A minibinder against a Stygiolobus SHSP domain protein

The starting design is a helical minibinder of 93 residues that lays its fourth helix across the strands of the target and brings in its second helix alongside. The target is an SHSP domain-containing protein from Stygiolobus, possibly just one domain of it. All structures and binding effects described here come from computation rather than measurement.

Target sequence: MPTTIDDDPEVEILPGKDQLTVIIDLRGKDFSKLLVKANKKQLYIYDNETNSVIKIISLPTYVEPDSIKYEYHYGTYIVSLRKSE

Starting binder sequence: GRAARDYSRAELRRALDEILRDYLRRARGADPEARIESAREITRRVLRELPGISLRSLDYAEKYSERWARRNGASFLLLRAAFRRAKEIVAAQ

Predicted structure:
């Protein structure tokens, strides 16, 4: 039985009218060499040095990948994506 | 000066309770964009209302706000990001 009660979550998704906001806690790791990318239904954290995907987050709605914007604050990514209907 | 100020826990709790209650009133039921802006306002208010705040005091403030978020149904990670942003600003000074 999958029981995922997380008092310290890694990811929160805040759906909005026009935008989807994804908040990702990287647990204090230094990710100065990482990229955050999206396709229509998934968000990727990608290590450009090792050419590998570190994390994949399934999105609850379709999005426009080219609309991605993000801020990085002390180990936390705040990612915005426009929803595509 | 460059001296950082350690606030007492009572001073911090008093200021944070007001800031976080105001945040929640604005964020509850709001679009995510408005929630993010309200959280950015937390960063600005903390630095304005607690001038010279030390990183040690901000570490306490972050942990307090995370416990506060659990008790009040606020976004845990958005509050964490707001206080981490405040720490980035203070560390750069």
């Amino acid at each position: 039985m999958p029981t995922t009660i997380d008092d310290d979550p890694e990811v929160e998704i805040l759906p909005g009218k026009d935008q989807l906001t994804v908040i990702i806690d990287l647990r204090g790791k230094d990710f100065s060499k990482l990229l955050v990318k999206a396709n229509k239904k998934q968000l990727y954290i990608y290590d450009n040095e090792t050419n590998s995907v570190i994390k994949i987050i399934s999105l609850p709605t379709y999005v426009e990948p080219d609309s991605i914007k993000y801020e990085y604050h002390y180990g936390t990514y705040i990612v915005s994506l426009r929803k595509s209907e | 000066g460059r001296a950082a100020r350690d606030y007492s826990r009572a001073e911090l709790r008093r200021a944070l309770d007001e800031i976080l209650r105001d945040y929640l009133r604005r964020a509850r039921g709001a679009d995510p964009e408005a929630r993010i802006e309200s959280a950015r306002e937390i960063t600005r208010r903390v630095l304005r209302e607690l001038p010279g705040i030390s990183l040690r005091s901000l570490d306490y403030a972050e942990k307090y706000s995370e416990r506060w978020a659990r008790r009040n149904g606020a976004s845990f990670l958005l509050l964490r990001a707001a206080f981490r942003r405040a720490k980035e600003i203070v560390a750069a000074q």

Where helix 4 begins, binder Ser75 and the backbone of Phe76 and Leu77 hydrogen-bond to target Glu12, while Leu77 and Leu78 rest against target Ile23. Further along, binder Arg80 forms salt bridges with target Asp8 and Asp25, Arg84 also pairs with Asp25, and the helix ends beside target His73 and Tyr74. In helix 2, binder Pro32 lies over target Leu14, Pro15 and Gly16, and Arg40 pairs with target Glu71. Each trial mutates the incumbent, the best design so far, and is compared with it. Mutations always refer to the binder.

Trial 1, Glu33Thr/Leu77Ile/Arg84Val, is predicted to impair binding severely. The model finds no reliable placement for the binder. Valine cannot keep the Arg84 salt bridge to target Asp25, and β-branched isoleucine may fit poorly where leucine spanned target Pro9 to Glu12, but the three effects cannot be separated. The starting design stays.

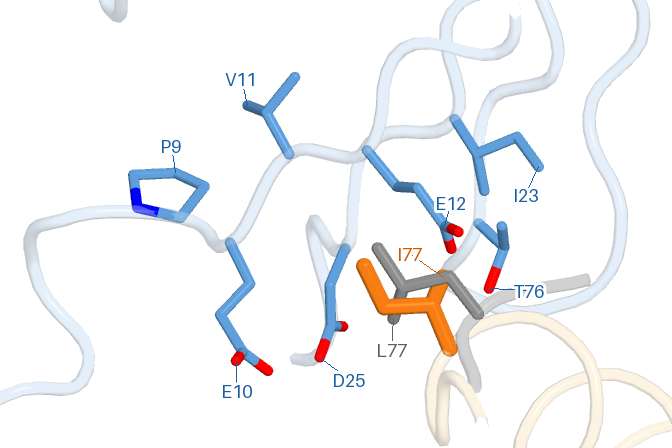
Leu77Ile near target Glu12, Ile23 and Asp25, with the old side chain gray, the new one orange and target residues blue, as in all close-ups. These views use one predicted model apiece and draw its polar contacts as dashes; the text counts only contacts that most of the models share.

Trial 2 makes Tyr23Phe in helix 1, and is predicted to bind more weakly. Neither ring has a lasting contact with the target. Elsewhere, binder Glu33, Ile36 and Arg70 lose their contacts with target Gln19, Thr21 and Asp7, respectively, though why a remote hydroxyl should matter is unclear. The mutation is dropped.

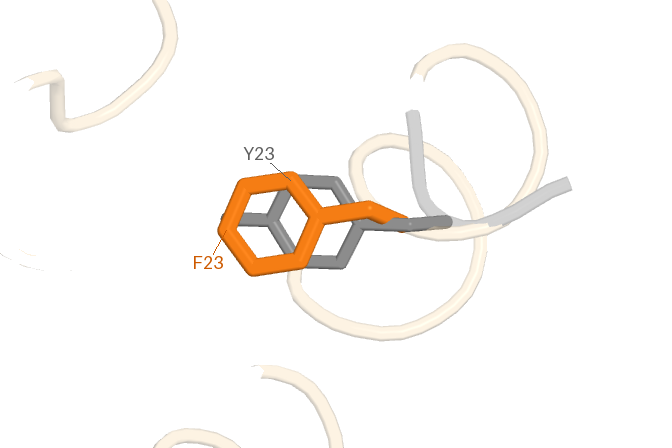
Tyr23Phe, with no target residue near enough to draw.

In trial 3, Arg40Glu/Leu78Val/Arg84Met is predicted to be highly damaging and is discarded. No dependable pose emerges. The arginines that paired with target Glu71 and Asp25 are both gone, and valine has less reach toward target Ile23; any of these could contribute.

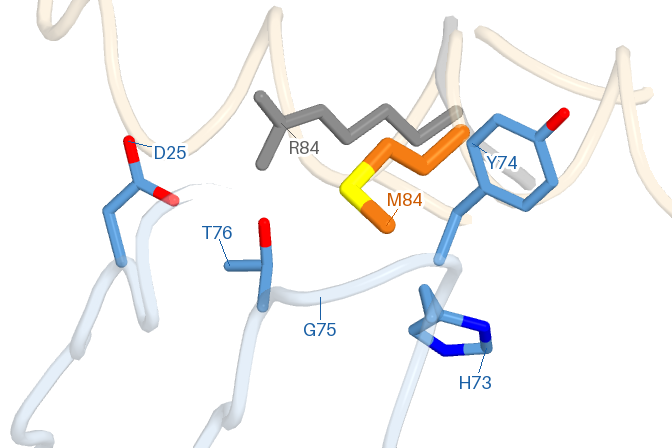
Arg84Met, laid onto the earlier pose, beside target Asp25, Tyr74 and Thr76.

Trial 4 changes the same positions with Arg40Val/Leu78Phe/Arg84Ile, and is far less likely to bind, by the model. The pose is again uncertain. Hydrophobic side chains probably make poor substitutes for arginines facing carboxylates, although the bulkier residue at 78 may share the blame. The incumbent is unchanged.

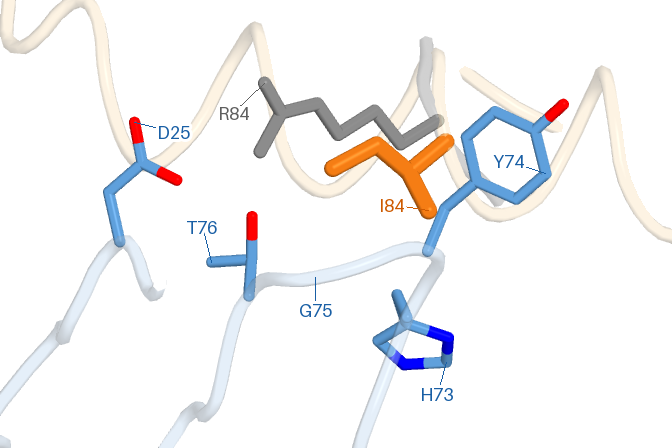
Arg84Ile, laid onto the earlier pose, beside target Asp25, Tyr74 and Thr76.

Glu33Lys, in trial 5, is expected to reduce affinity and is not kept. The glutamate in helix 2 leaned on target Gln19, whereas lysine finds no regular partner. Neighbouring binder Pro32 also moves off target Leu14 and Pro15 toward Thr21, which may cost more than is gained from a new salt bridge between binder Arg80 and target Glu10.

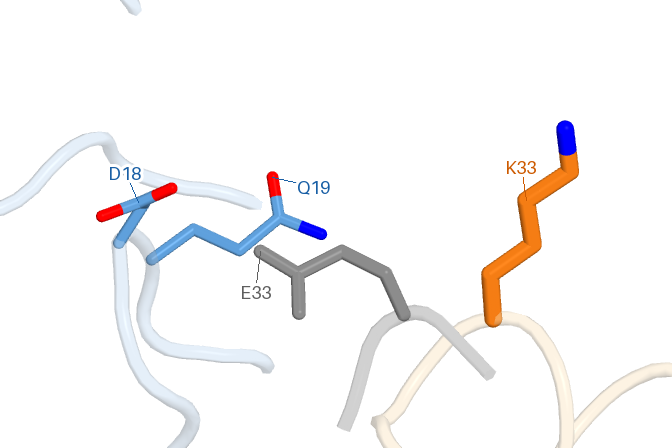
Glu33Lys near target Asp18 and Gln19.

Trial 6, Arg13Glu/Asp17Ala/Val46Leu, is predicted to be tolerated, with no clear gain. None of these positions in helices 1 and 2 holds the target before or after. The pose nevertheless shifts, taking binder Pro32 to target Ser80 and binder Ile36 to target Glu71. The starting design remains the incumbent.

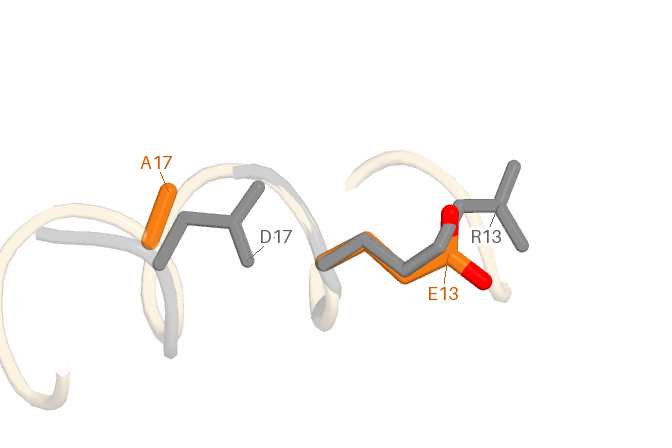
Arg13Glu and Asp17Ala, with the old binder laid onto the new pose and no target residue in range.

Trial 7, Asp31Glu/Arg35Gln/Phe76Val, is predicted to improve binding and becomes the incumbent. In the loop before helix 2, Asp31 only grazed target Lys17; the longer glutamate lies against Gly16 and Lys17 and hydrogen-bonds to the Lys17 backbone. Gln35, like the arginine, just brushes target Leu14. Val76 gives up the ring's contacts with target Asp8 and Pro9 but keeps the backbone bond to Glu12, and binder Arg80 gains target Glu10. The credit cannot be divided. The contacts lost in trial 2 disappear here too, so they seem dispensable.

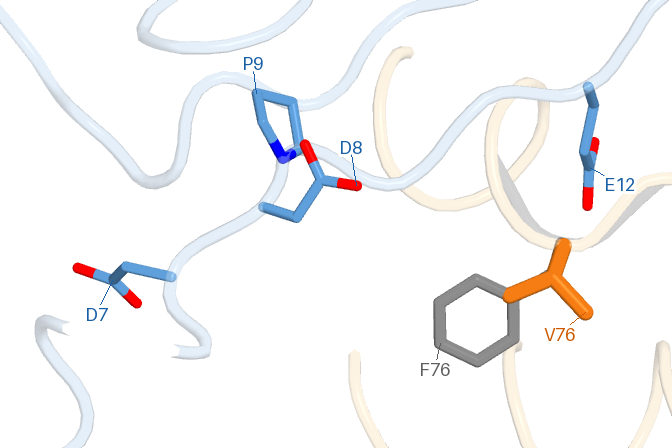
Phe76Val beside target Asp7, Asp8, Pro9 and Glu12.

With Glu31Gln/Leu77Pro/Arg80Ile, trial 8 is predicted to bind much more weakly, and is rejected. The binder has no trustworthy position. Proline lacks the amide hydrogen that residue 77 presumably offers target Glu12, isoleucine cannot pair with target Glu10 and Asp25, and residue 31 loses its charge beside target Lys17.

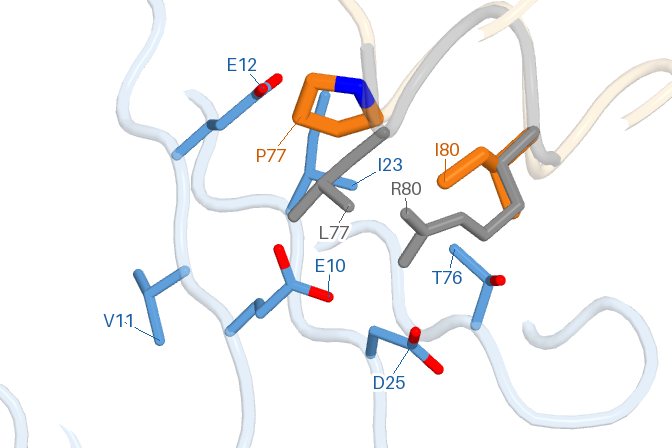
Leu77Pro and Arg80Ile, laid onto the earlier pose, near target Glu10, Glu12, Ile23 and Asp25.

Trial 9 tests Leu77Tyr alone, which is expected to reduce affinity sharply. Leucine nestled among target Glu10, Val11, Glu12 and Ile23, and with tyrosine the model cannot settle on a pose. The site probably demands a close match in shape, which would also fit the isoleucine and proline variants. Leu77 stays.

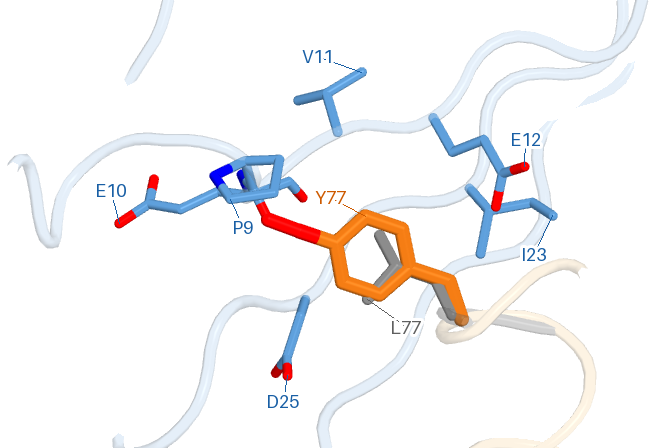
Leu77Tyr among target Glu10, Val11, Glu12, Ile23 and Asp25.

In trial 10, Glu33Gln/Arg80His/Arg84Ser is predicted to impair binding and is set aside. Gln33 loses what was only a faint touch on target Gln19. His80 rests against target Arg27 instead of pairing with Glu10 and Asp25, while Ser84 merely skims target Tyr74, without the arginine's links to Asp25 and Thr76. Leaving this acidic patch unpartnered is the likeliest cost.

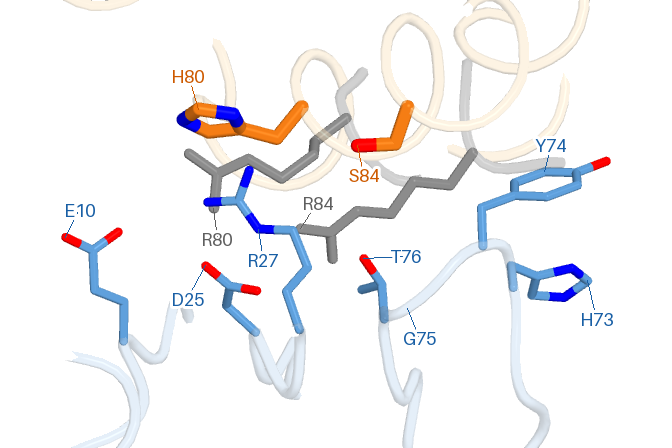
Arg80His and Arg84Ser near target Glu10, Asp25, Arg27 and Tyr74.

Trial 11, Arg85Glu, is predicted to be advantageous and is carried forward. Late in helix 4, the arginine lay against target His73; glutamate lies against Tyr74 instead, and binder Arg84 gains contact with target Arg27. No new salt bridge explains the result, but an acid may relieve repulsion on this arginine-rich helix.

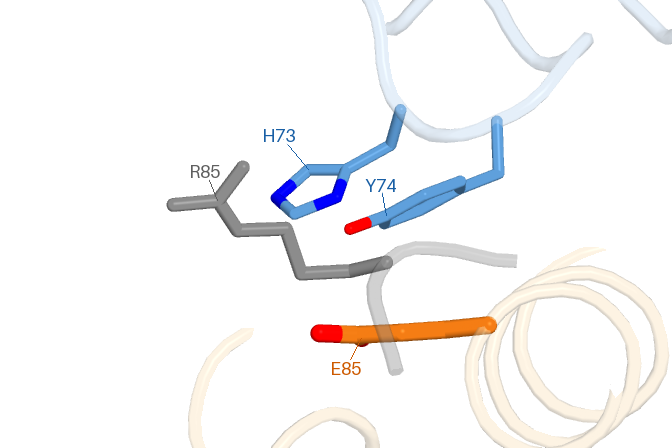
Arg85Glu beside target His73 and Tyr74.

Tyr23Phe returns in trial 12, and this time is predicted to be tolerated, with essentially no change. The position still sits away from the target, so the earlier penalty apparently depended on the surrounding design. The incumbent keeps its tyrosine.

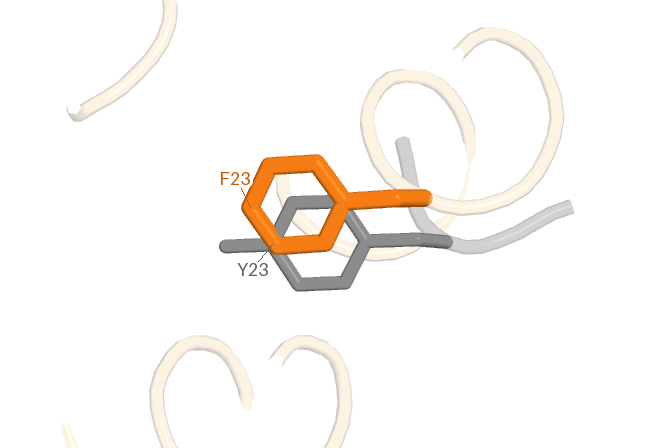
Tyr23Phe, with no target residue close enough to show.

Trial 13, Val76Pro, is less likely to bind, by the model, and is dropped. Valine's backbone hydrogen-bonded to target Glu12, whereas proline hardly reaches it. Since phenylalanine and valine both made this bond, the backbone amide probably matters more here than side-chain size.

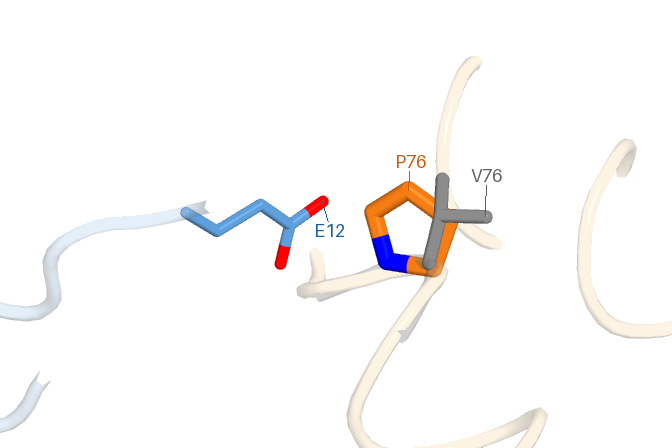
Val76Pro next to target Glu12.

For trial 14, Glu33Met/Arg80Tyr/Glu88Asn is predicted to be very damaging. Tyr80 only glances off target Asp25 and Arg27, forfeiting the salt bridges to Glu10 and Asp25. Asn88 lets go of target Tyr74, and Met33 finds no partner. The lost charge pairs are a plausible cause, though not an isolated one, and the incumbent stands.

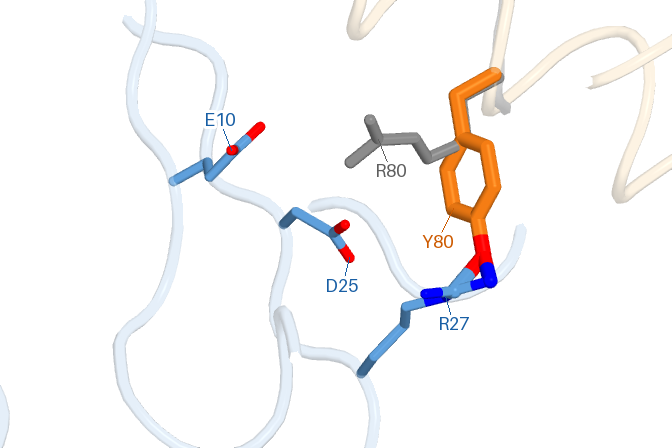
Arg80Tyr near target Glu10, Asp25 and Arg27.

Trial 15, Pro32Ser/Leu78Gln/Ala81Ile, is predicted to bind far more weakly and is discarded. Proline covered target Leu14, Pro15, Gly16 and Thr21; serine keeps only Leu14. Polar Gln78 loosens the contact with target Ile23. Ile81 reaches more of the target than alanine did, adding Ile23 and Ile78 to Thr76, yet binder residues 76 and 77 lose their backbone bonds to target Glu12. The added hydrophobic contact apparently cannot compensate.

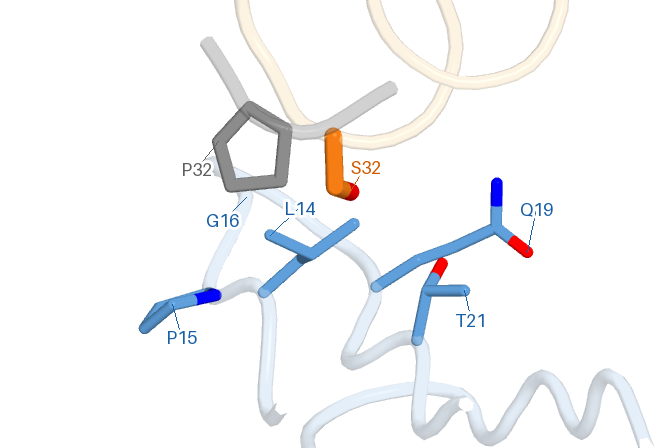
Pro32Ser, with the old binder laid onto the new pose, near target Leu14, Pro15, Gly16 and Thr21.

In trial 16, Asp17Asn/Ala34Glu/Ala81Asn is expected to enhance affinity, and all three mutations pass into the incumbent. Positions 17 and 34 stay clear of the target. Ala81 simply touched target Thr76, while asparagine keeps that contact and hydrogen-bonds to Thr76, to His73 and to the backbone of His73 and Tyr74. An amide that both donates and accepts suits this polar turn, making Asn81 the probable source of the gain, although it is not tested alone.

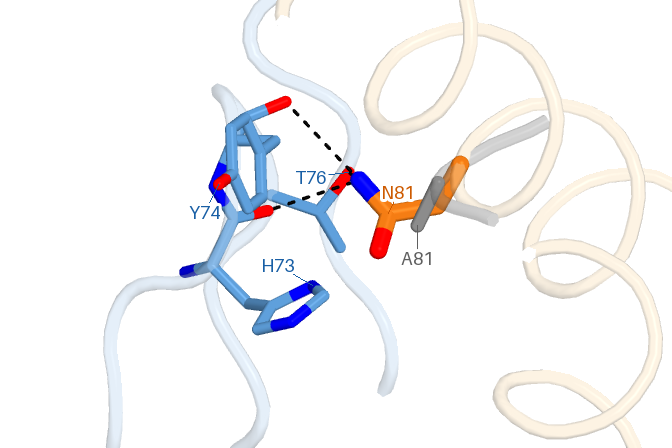
Ala81Asn beside target His73, Tyr74 and Thr76.

Trial 17, Arg40Glu by itself, is predicted to impair binding severely. Arginine paired with target Glu71 and lay against His73; glutamate holds neither and is probably repelled by Glu71. Binder Asn81 also loses its bonds to the target His73 side chain and Tyr74 backbone. Arg40 is retained.

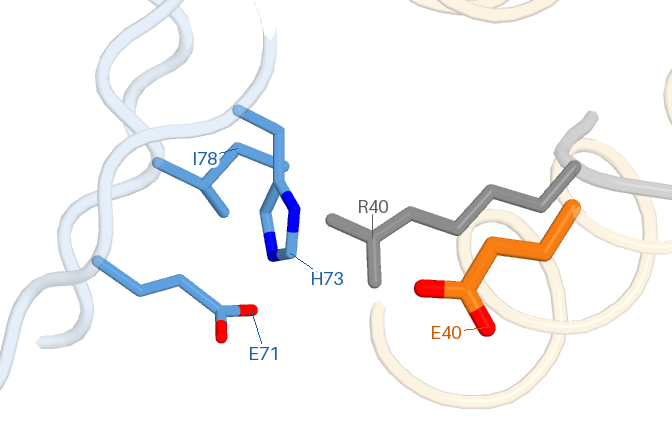
Arg40Glu near target Glu71, His73 and Ile78.

Gln35Glu/Arg80Gln/Asn81Glu, in trial 18, is much less likely to bind, by the model, and is rejected. The pose shifts: Glu35 leaves target Leu14, Gln80 has no salt bridges, and Glu81 abandons the turn for target Gln42 and Ile56. Adding two acids and removing an arginine plausibly makes the binder a poor match for the original acidic site.

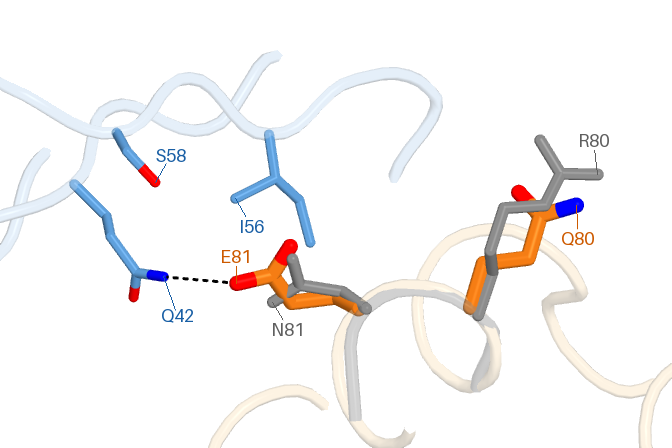
Asn81Glu and Arg80Gln, with the old binder laid onto the new pose, near target Gln42, Ile56 and Ser58.

Trial 19, Arg40Gln, is expected to reduce affinity, though less than glutamate did, and is not adopted. Glutamine still lies against target His73 but cannot form the salt bridge to Glu71. Binder Glu85 takes up a hydrogen bond to target His73 as Asn81 loses one. The order of positive, then neutral, then negative suggests that charge is what counts at position 40.

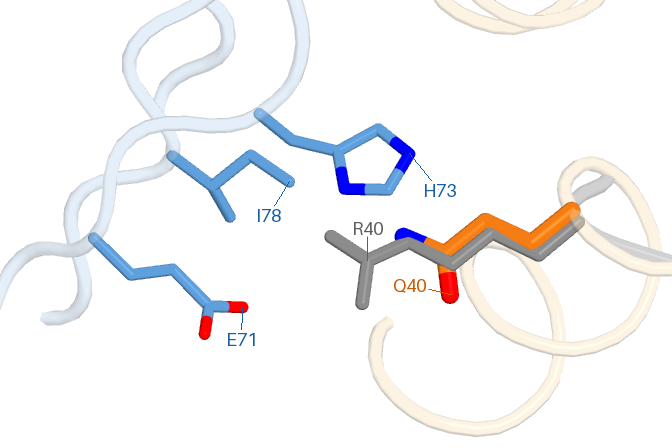
Arg40Gln near target Glu71, His73 and Ile78.

The best design overall is that of trial 16, carrying Asp17Asn/Asp31Glu/Ala34Glu/Arg35Gln/Phe76Val/Ala81Asn/Arg85Glu. It is predicted to bind far more tightly than the starting design, and its interface is modelled with confidence.

Final binder sequence: GRAARDYSRAELRRALNEILRDYLRRARGAEPEEQIESAREITRRVLRELPGISLRSLDYAEKYSERWARRNGASVLLLRNAFREAKEIVAAQ

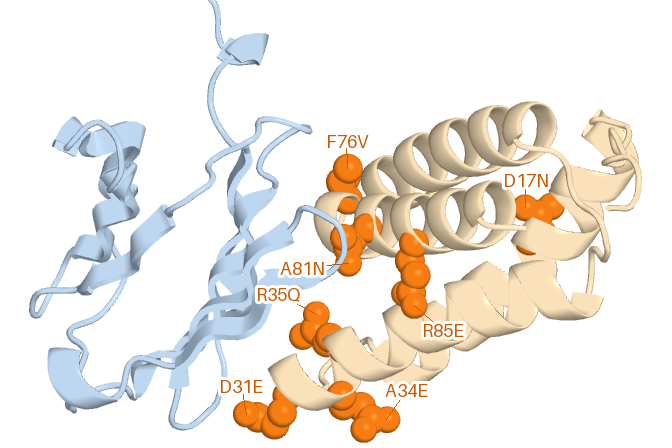
The final complex, with the target pale blue, the binder pale orange and side chains that differ from the start as orange spheres.

For this target, the predictions favor a small hydrophobic anchor surrounded by well-placed polar groups. Binder Leu77, supported by Leu78, sits against target Ile23, while Ser75 and the backbone at 76 and 77 hold target Glu12. Arginine is preferred at 40, facing target Glu71, and apparently at 80 and 84, facing target Glu10 and Asp25, although those two were only changed alongside other mutations. At the target's His73 and Tyr74 turn, glutamate is favored over arginine at binder position 85, and probably asparagine at 81. On the other flank, the best design uses Pro32 to cover target Leu14 to Gly16 and Glu31 to reach the target Lys17 backbone.

The predictions argue against proline at binder position 76, a bulky ring or other reshaping at 77, lysine at 33, and neutral or acidic replacements for the arginines that face the target's carboxylates.